Biochemist: The target is the bacterial transcriptional repressor SdpR, with this sequence: MNEVFKALSDPTRRRIIQLLGHGERTAGELAASFDMTKPSMSHHFAVLKEAGLIVSRREGQQIFYALNTTVMEDVLARIWDLFGGAESKGRSDT

The starting binder is a nanobody, numbered sequentially rather than by an antibody scheme: QVQLVESGGGLVQAGGSLRLSCAASGIIDSFIFVAWYRQDPGKQRALVARIFKNGRTKYDDSVKGRFTISRDNAKNTVHLQMNSLKPEDTAVYYCNAYQLHEFTGYWGQGTQVTVSS

This is the structural model for those sequences.
């Protein structure tokens, strides 16, 4: 969970996640969406991938990135439980 | 702008049933999860049940076997079937839905459920 919080603490990485929410993108397509160098973008991809939030596949000379959908669902539900007005499961007051 | 509207609450005797409904102004399948929360007087909202976009469900232990969450994409609604109701189930029930592309959750206005002994 610390890796996930670190990965999502950066606004660029949150924007990458939002773009991938609309479907798979190449590394080039993602880099073009940001005013950043390819090495700087590669760092962001590596952080997201190490946290398990995105997956990659190679097709020829291109790298495609997509969300790890199940991990994203679990992560966002847990973050919502912590900060969105939900509590940990408590005792019944009966 | 997303709006969630709950319905189906009311007064029921112990052992009875209610079916709560949550209608969304957007496509319900666009949310990564939809959930029902309850709020007891003087307490914070607590998760009752959640359904994920992939159909997985999660329930609070106190409602397992009695409550069922389900999604109807054709009607753009999520339901909570509440069976074998107990007085301790009395609370305001809120619909909650989360959108990934906005990194945000939405709440309904709540519907009162009152279970008399």
């Amino acid at each position: 969970m610390n890796e996930v919080f670190k990965a999502l603490s950066d606004p660029t990485r949150r924007r990458i996640i939002q773009l991938l929410g609309h479907g798979e993108r190449t590394a080039g397509e993602l880099a073009a969406s940001f005013d950043m160098t390819k090495p700087s973008m590669s760092h962001h991809f590596a952080v997201l991938k190490e946290a398990g939030l995105i997956v990659s596949r190679r097709e020829g000379q291109q790298i495609f990135y997509a969300l790890n959908t199940t991990v994203m669902e679990d992560v966002l539900a847990r973050i919502w439980d912590l900060f969105g007005g939900a509590e940990s499961k408590g005792r019944s007051d009966t | 702008q997303v709006q969630l509207v709950e319905s189906g609450g009311g007064l029921v005797q112990a052992g009875g049933s209610l079916r709560l409904s949550c209608a969304a102004s957007g496509i319900i399948d666009s949310f990564i999860f939809v959930a029902w929360y309850r709020q007891d007087p003087g307490k914070q909202r607590a998760l009752v049940a959640r359904i994920f976009k992939n159909g997985r469900t999660k329930y609070d232990d106190s409602v397992k076997g009695r409550f069922t969450i389900s999604r109807d994409n054709a009607k753009n609604t999520v339901h909570l079937q509440m069976n074998s109701l107990k007085p301790e189930d009395t609370a305001v029930y809120y619909c909650n839905a989360y959108q990934l592309h906005e990194f945000t959750g939405y709440w309904g206005q709540g519907t009162q459920v009152t279970v008399s002994s």

Where does it sit?

Structural biologist: On a mostly helical surface. The target's Arg14, Ile17, Gln18 and His22 meet CDR3, its Leu76, Ala77 and Trp80 form a hydrophobic patch, and its acidic Glu73, Asp74 and Asp81 face CDR2. All structures and outcomes here are computed, not measured, so real binding may differ. Each round edits the template, the best binder so far, which stays unless a variant beats it.

Biochemist: Take T104G. The CDR3 threonine makes no lasting contact with the target.

Structural biologist: The variant is a much poorer predicted binder, with no reliable placement. Contacts don't explain that; glycine may make the loop too flexible.

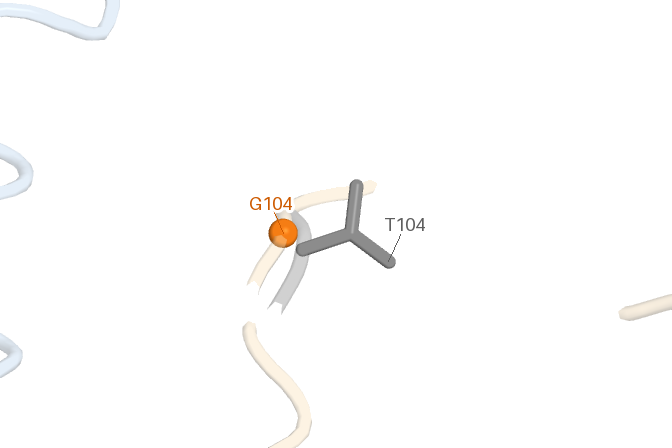
T104G overlaid on the template's pose, with old side chains gray, new ones orange and target residues blue throughout, though none is near enough to draw here. Here and below, any dashes link polar atoms that lie close in one sampled model; the discussion ignores those that don't recur across predictions.

Biochemist: What about H101D? In CDR3, His101 rests against the target's His22 and hydrogen-bonds to Gln18 through its backbone.

Structural biologist: It is predicted to stabilize the complex and becomes the template. Aspartate keeps the backbone bond and hydrogen-bonds to His22, while the binder's Leu100 gains contact with Ile17 and a backbone bond to Gln18. A carboxylate plausibly suits the histidine and settles the loop.

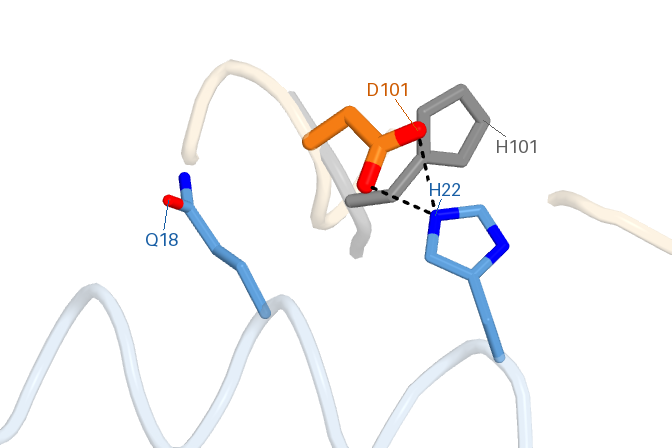
H101D with the target's Gln18 and His22.

Biochemist: And T104G on this template, where the threonine grazes the target's Trp80?

Structural biologist: It is predicted to be very harmful. Gly104 has no lasting contact, and the binder's Tyr37 leaves the target's Gly85. Loop flexibility is again a possible cause.

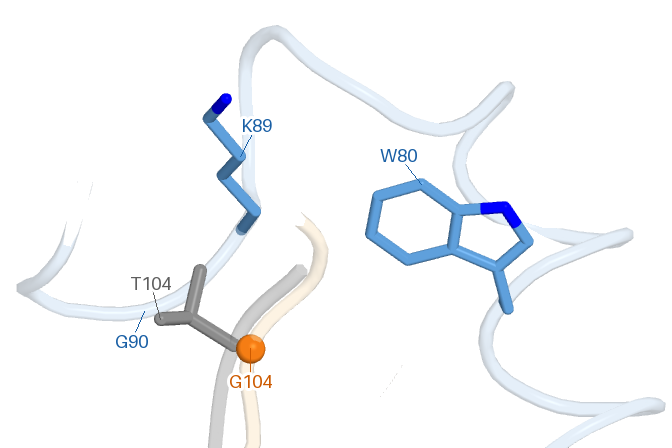
T104G with the target's Trp80, Lys89 and Gly90.

Biochemist: Y98F removes a hydroxyl from a CDR3 ring lying against the target's Leu76 and Trp80. What happens?

Structural biologist: The variant is expected to be a weaker binder. The ring keeps its partners, but the binder's Tyr37 loses its hydrogen bond to Trp80, and Asn54 its packing against Glu73. The hydroxyl may help position the surrounding residues.

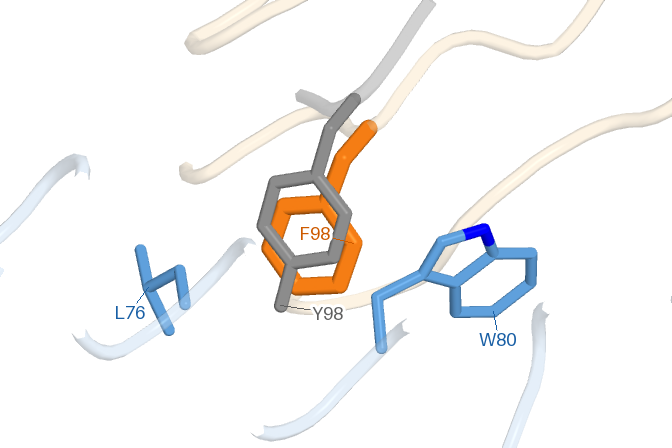
Y98F with the target's Leu76 and Trp80.

Biochemist: G105S adds a side chain where CDR3 just brushes the target's Trp80.

Structural biologist: That is predicted to destabilize the complex severely, leaving the binding mode uncertain. Perhaps there is no room beside the tryptophan, or the backbone needs glycine's freedom.

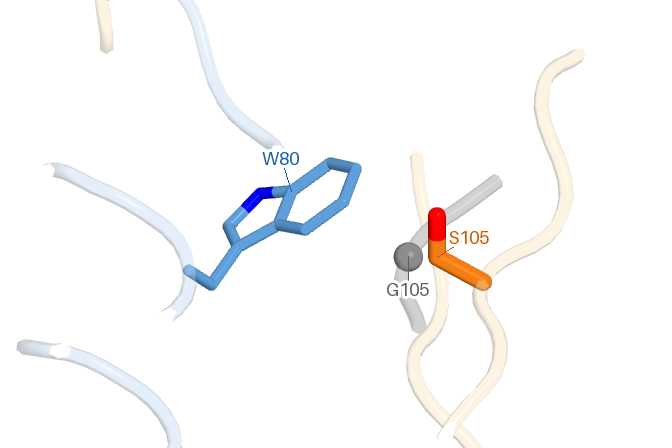
G105S with the target's Trp80.

Biochemist: How does F52R fare? This CDR2 phenylalanine covers the target's Glu73 and Ala77.

Structural biologist: It is a far poorer predicted binder, without a dependable pose. Despite the nearby acids, this spot probably needs a nonpolar ring over the alanine more than another charge.

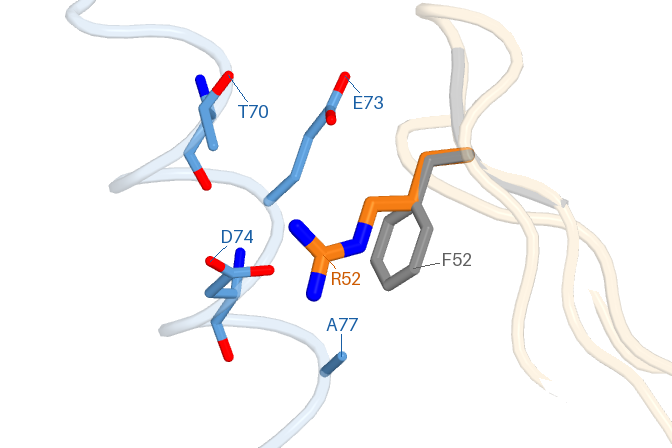
F52R overlaid on the template's pose, with the target's Thr70, Glu73, Asp74 and Ala77.

Biochemist: Consider K53L+N96L+D101P+F103D. Lys53 in CDR2 skims the target's Glu73. In CDR3, Asn96 touches and hydrogen-bonds to Trp80, Asp101 bonds to Gln18 and His22, and Phe103 nestles among Arg14, Ile17, Gln18 and Leu76.

Structural biologist: A much weaker binder is expected, and no clear arrangement emerges. Putting a charge in Phe103's partly hydrophobic niche looks costly, but no edit can be singled out.

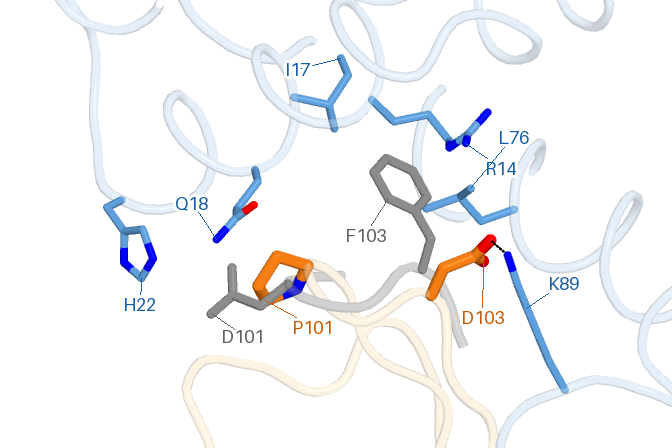
F103D and D101P with the target's Arg14, Ile17, Gln18, His22 and Leu76.

Biochemist: And L100I? The CDR3 leucine contacts the target's Ile17 and Gln18, with a backbone bond to the latter.

Structural biologist: It is predicted to be harmful. Isoleucine touches Ile17 and Leu76 but loses Gln18, bond included. Branching nearer the backbone probably fits less well.

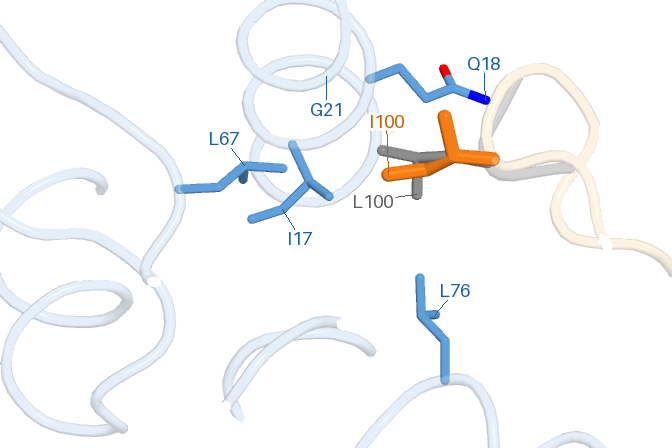
L100I with the target's Ile17, Gln18 and Leu76.

Biochemist: L100Q puts an amide in that leucine's place against the target's Ile17 and Gln18.

Structural biologist: This is predicted to destabilize the complex greatly, and its placement becomes unreliable. A polar group likely suits the greasy surface of Ile17 poorly.

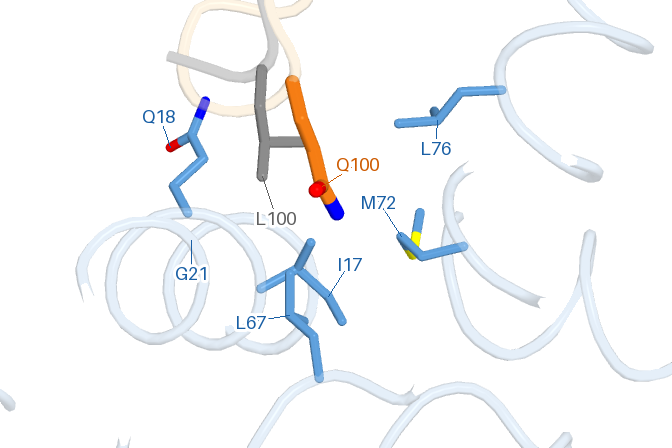
L100Q overlaid on the template's pose, with the target's Ile17, Gln18 and Leu76.

Biochemist: What of R50K+F52Y+D101G+F103L? Arg50 in CDR2 touches the target's Ala77 and forms a salt bridge with Asp81. Phe52 covers Glu73 and Ala77, Asp101 holds Gln18 and His22, and Phe103 sits by Arg14, Ile17, Gln18 and Leu76.

Structural biologist: Together they make a far poorer predicted binder, with no trustworthy pose. Mostly conservative edits may add up when they disturb both ends of the interface, though their shares are unknown.

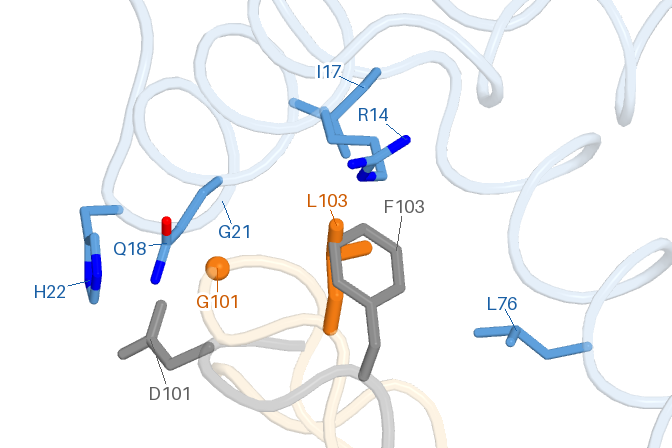
F103L and D101G with the target's Arg14, Ile17, Gln18, His22 and Leu76.

Biochemist: L100S shortens the side chain that meets the target's Ile17 and Gln18.

Structural biologist: It is expected to be a much weaker binder, its position unresolved. With the isoleucine and glutamine results, this suggests that leucine's hydrophobic bulk and shape both matter.

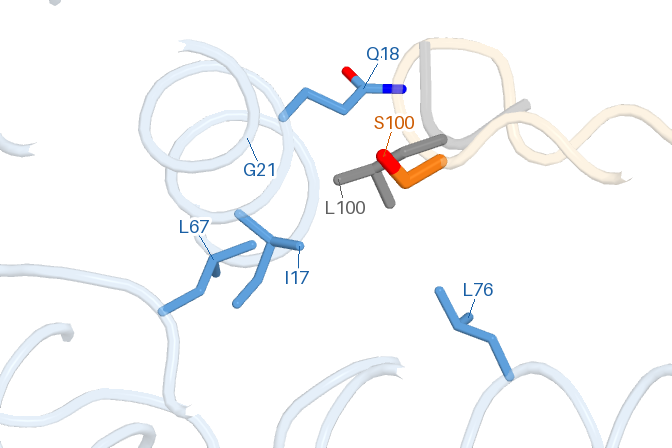
L100S overlaid on the template's pose, with the target's Ile17, Gln18 and Leu76.

Biochemist: What does R56K do? The CDR2 arginine forms salt bridges with the target's Glu73 and Asp74.

Structural biologist: It is predicted to be very harmful. Lysine holds neither acid, and the binder's Tyr37 and Trp107 leave the target's Gly85. Arginine's longer reach and broad guanidinium group can probably span the acids as an amine cannot.

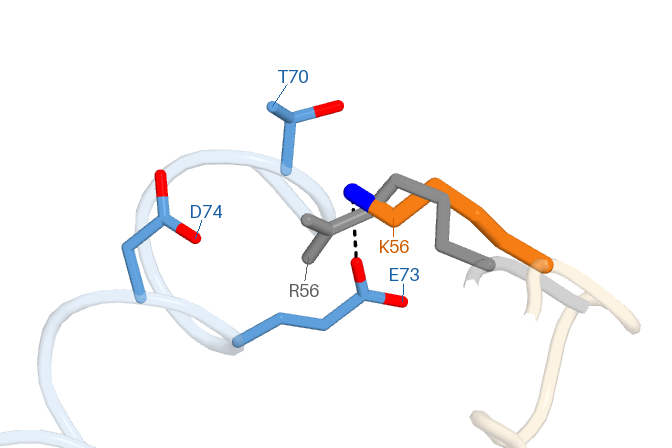
R56K with the target's Thr70, Glu73 and Asp74.

Biochemist: Nearby in CDR2, Asn54 leans against the target's Glu73 and hydrogen-bonds to it through backbone and side chain. What about N54S?

Structural biologist: That is a better predicted binder and the new template. Serine keeps the bonds, although the packing goes, as does contact between the binder's Tyr37 and the target's Gly85. The contacts don't explain the gain; a compact hydroxyl may meet the carboxylate more comfortably.

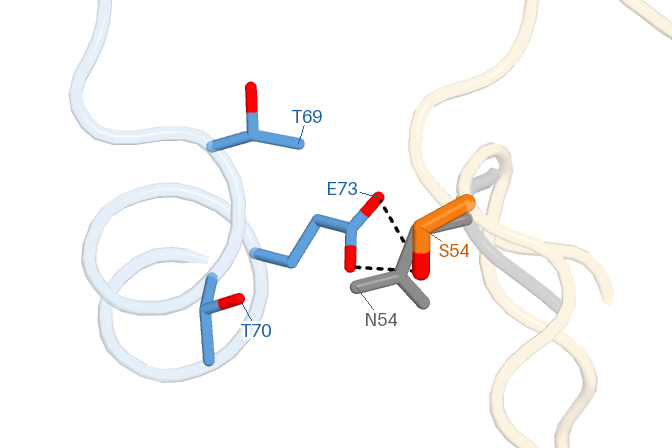
N54S with the target's Thr69, Thr70 and Glu73.

Biochemist: Now F52Y+S54F+L100W+G105D. Phe52 covers the target's Glu73 and Ala77, Ser54 bonds to Glu73, Leu100 meets Ile17 and Gln18, and Gly105 brushes Trp80.

Structural biologist: The set is predicted to destabilize the complex badly, and no convincing pose results. Every edit adds bulk, so crowding is plausible, but the culprit is unclear.

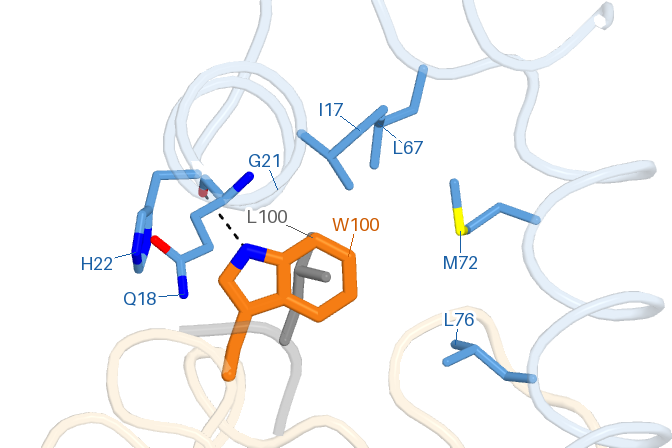
L100W with the target's Ile17, Gln18, His22 and Leu76.

Biochemist: And I32L+Q99E+D101H+T104G? Ile32 in CDR1 touches the target's Glu73 and Leu76, and Asp101 bonds to Gln18 and His22. Gln99 and Thr104 in CDR3 have no lasting partners.

Structural biologist: This is expected to be a weaker binder. Leu32 keeps the same neighbors, Glu99 and Gly104 find none, and His101 bonds to Gln18 and His22, but the binder's Leu100 loses its backbone bond to Gln18. Blame can't be divided, and the drop is milder than with T104G alone, so context seems to matter.

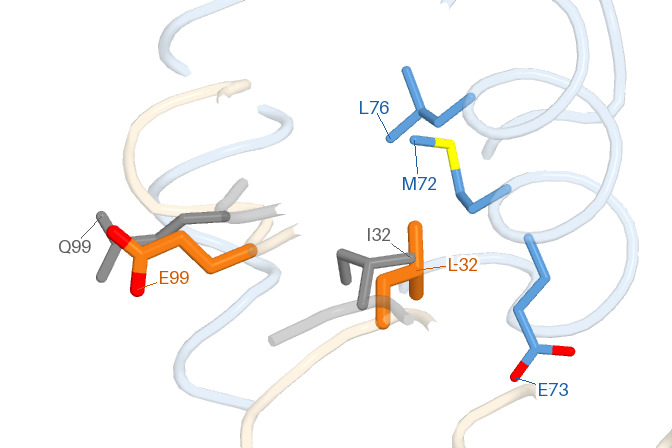
I32L and Q99E with the target's Met72, Glu73 and Leu76.

Biochemist: F33L replaces a CDR1 ring that lies against the target's Ala77 and Trp80.

Structural biologist: The result is a much poorer predicted binder. Leucine reaches only Ala77, and the binder's Phe103 loses the target's Leu76. Engaging Trp80 from here probably takes a broad aromatic face.

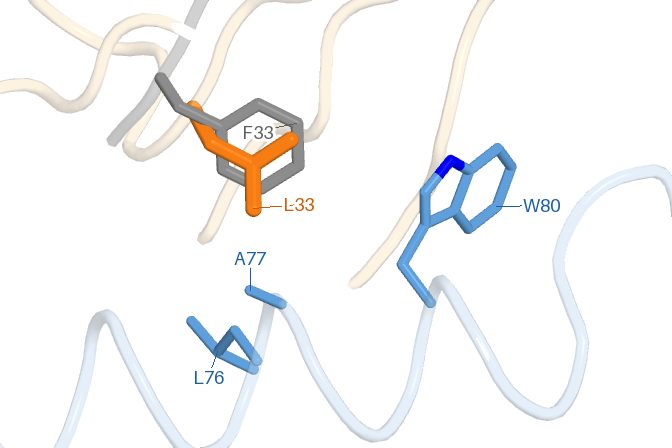
F33L with the target's Leu76, Ala77 and Trp80.

Biochemist: How about S30D+I32L+F33W+Q99I? Ile32 touches the target's Glu73 and Leu76, and Phe33 its Ala77 and Trp80. Ser30 in CDR1 and Gln99 make no lasting contact.

Structural biologist: The combination is predicted to be helpful and is carried forward. Trp33 adds Leu76 to its partners, Leu32 keeps its own, and Asp30 and Ile99 have none. The binder's Arg56 also settles against the target's Thr70, and Asp101 against His22. The larger ring is an appealing explanation, but no variant isolates it.

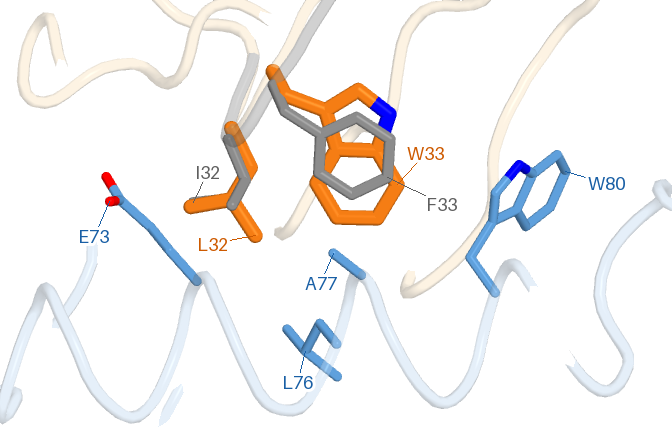
F33W and I32L with the target's Glu73, Leu76, Ala77 and Trp80.

Biochemist: Y98L removes the CDR3 ring resting on the target's Leu76 and Trp80.

Structural biologist: It is predicted to destabilize the complex sharply. Leucine retains only Trp80. The binder's Arg50 leaves Ala77, Arg56 loses its bond to the backbone of Thr70, and Leu100 its bond to Gln18. Since phenylalanine costs less, the ring probably braces the interface, with the hydroxyl contributing too.

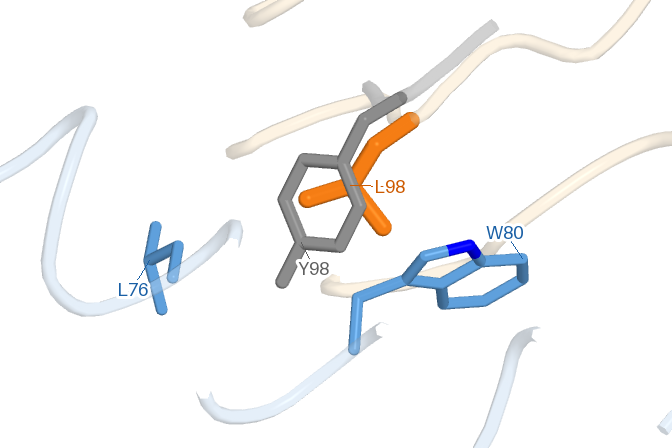
Y98L with the target's Leu76 and Trp80.

Biochemist: And D101S, where aspartate bonds to the target's Gln18 and both touches and bonds to His22?

Structural biologist: A weaker binder is expected. Serine keeps the backbone bond to Gln18 but loses His22, and the binder's Leu100 again loses its bond to Gln18. Serine is probably too short and lacks the helpful charge.

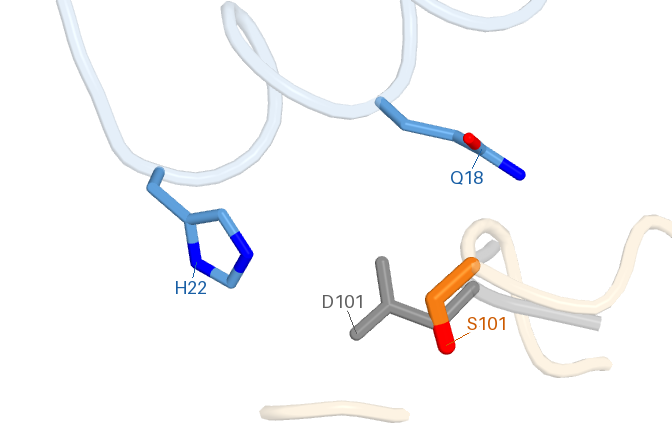
D101S with the target's Gln18 and His22.

Biochemist: Which design comes out best?

Structural biologist: The one carrying S30D+I32L+F33W+N54S+Q99I+H101D, a far better predicted binder than the start, with a confidently modelled interface: QVQLVESGGGLVQAGGSLRLSCAASGIIDDFLWVAWYRQDPGKQRALVARIFKSGRTKYDDSVKGRFTISRDNAKNTVHLQMNSLKPEDTAVYYCNAYILDEFTGYWGQGTQVTVSS

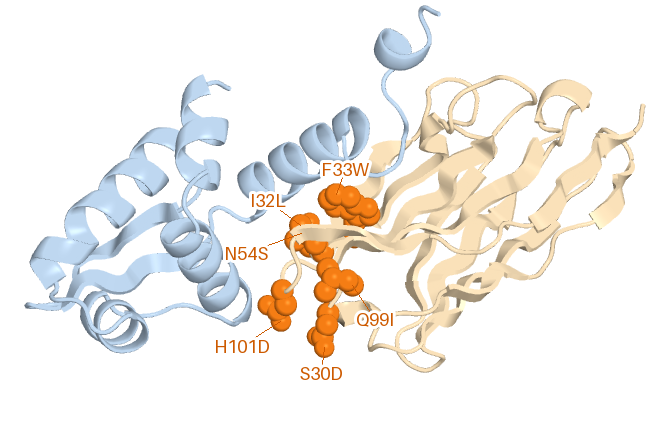
The final complex, target pale blue and binder pale orange, with side chains that differ from the start as orange spheres.

Biochemist: So what does this target want from a binder?

Structural biologist: The predictions favor aromatic cover for the target's Leu76, Ala77 and Trp80, supplied by the binder's Trp33, Phe52 and Tyr98. For the target's Glu73 and Asp74, they favor arginine at binder position 56 and a small hydrogen-bonding serine at 54. Along the target's Arg14 to His22 stretch, they favor leucine at 100 and aspartate at 101. The binder's Phe103 sits there too, and its Arg50 pairs with the target's Asp81, though neither is tested alone.

They disfavor replacing the rings at 33 or 98 with leucine, putting arginine at 52, or making 100 polar. Even the modest edits R56K, L100I and Y98F carry a predicted cost. The binder's Thr104 and Gly105 also look best left alone: they hardly meet the target, but may hold CDR3 in shape.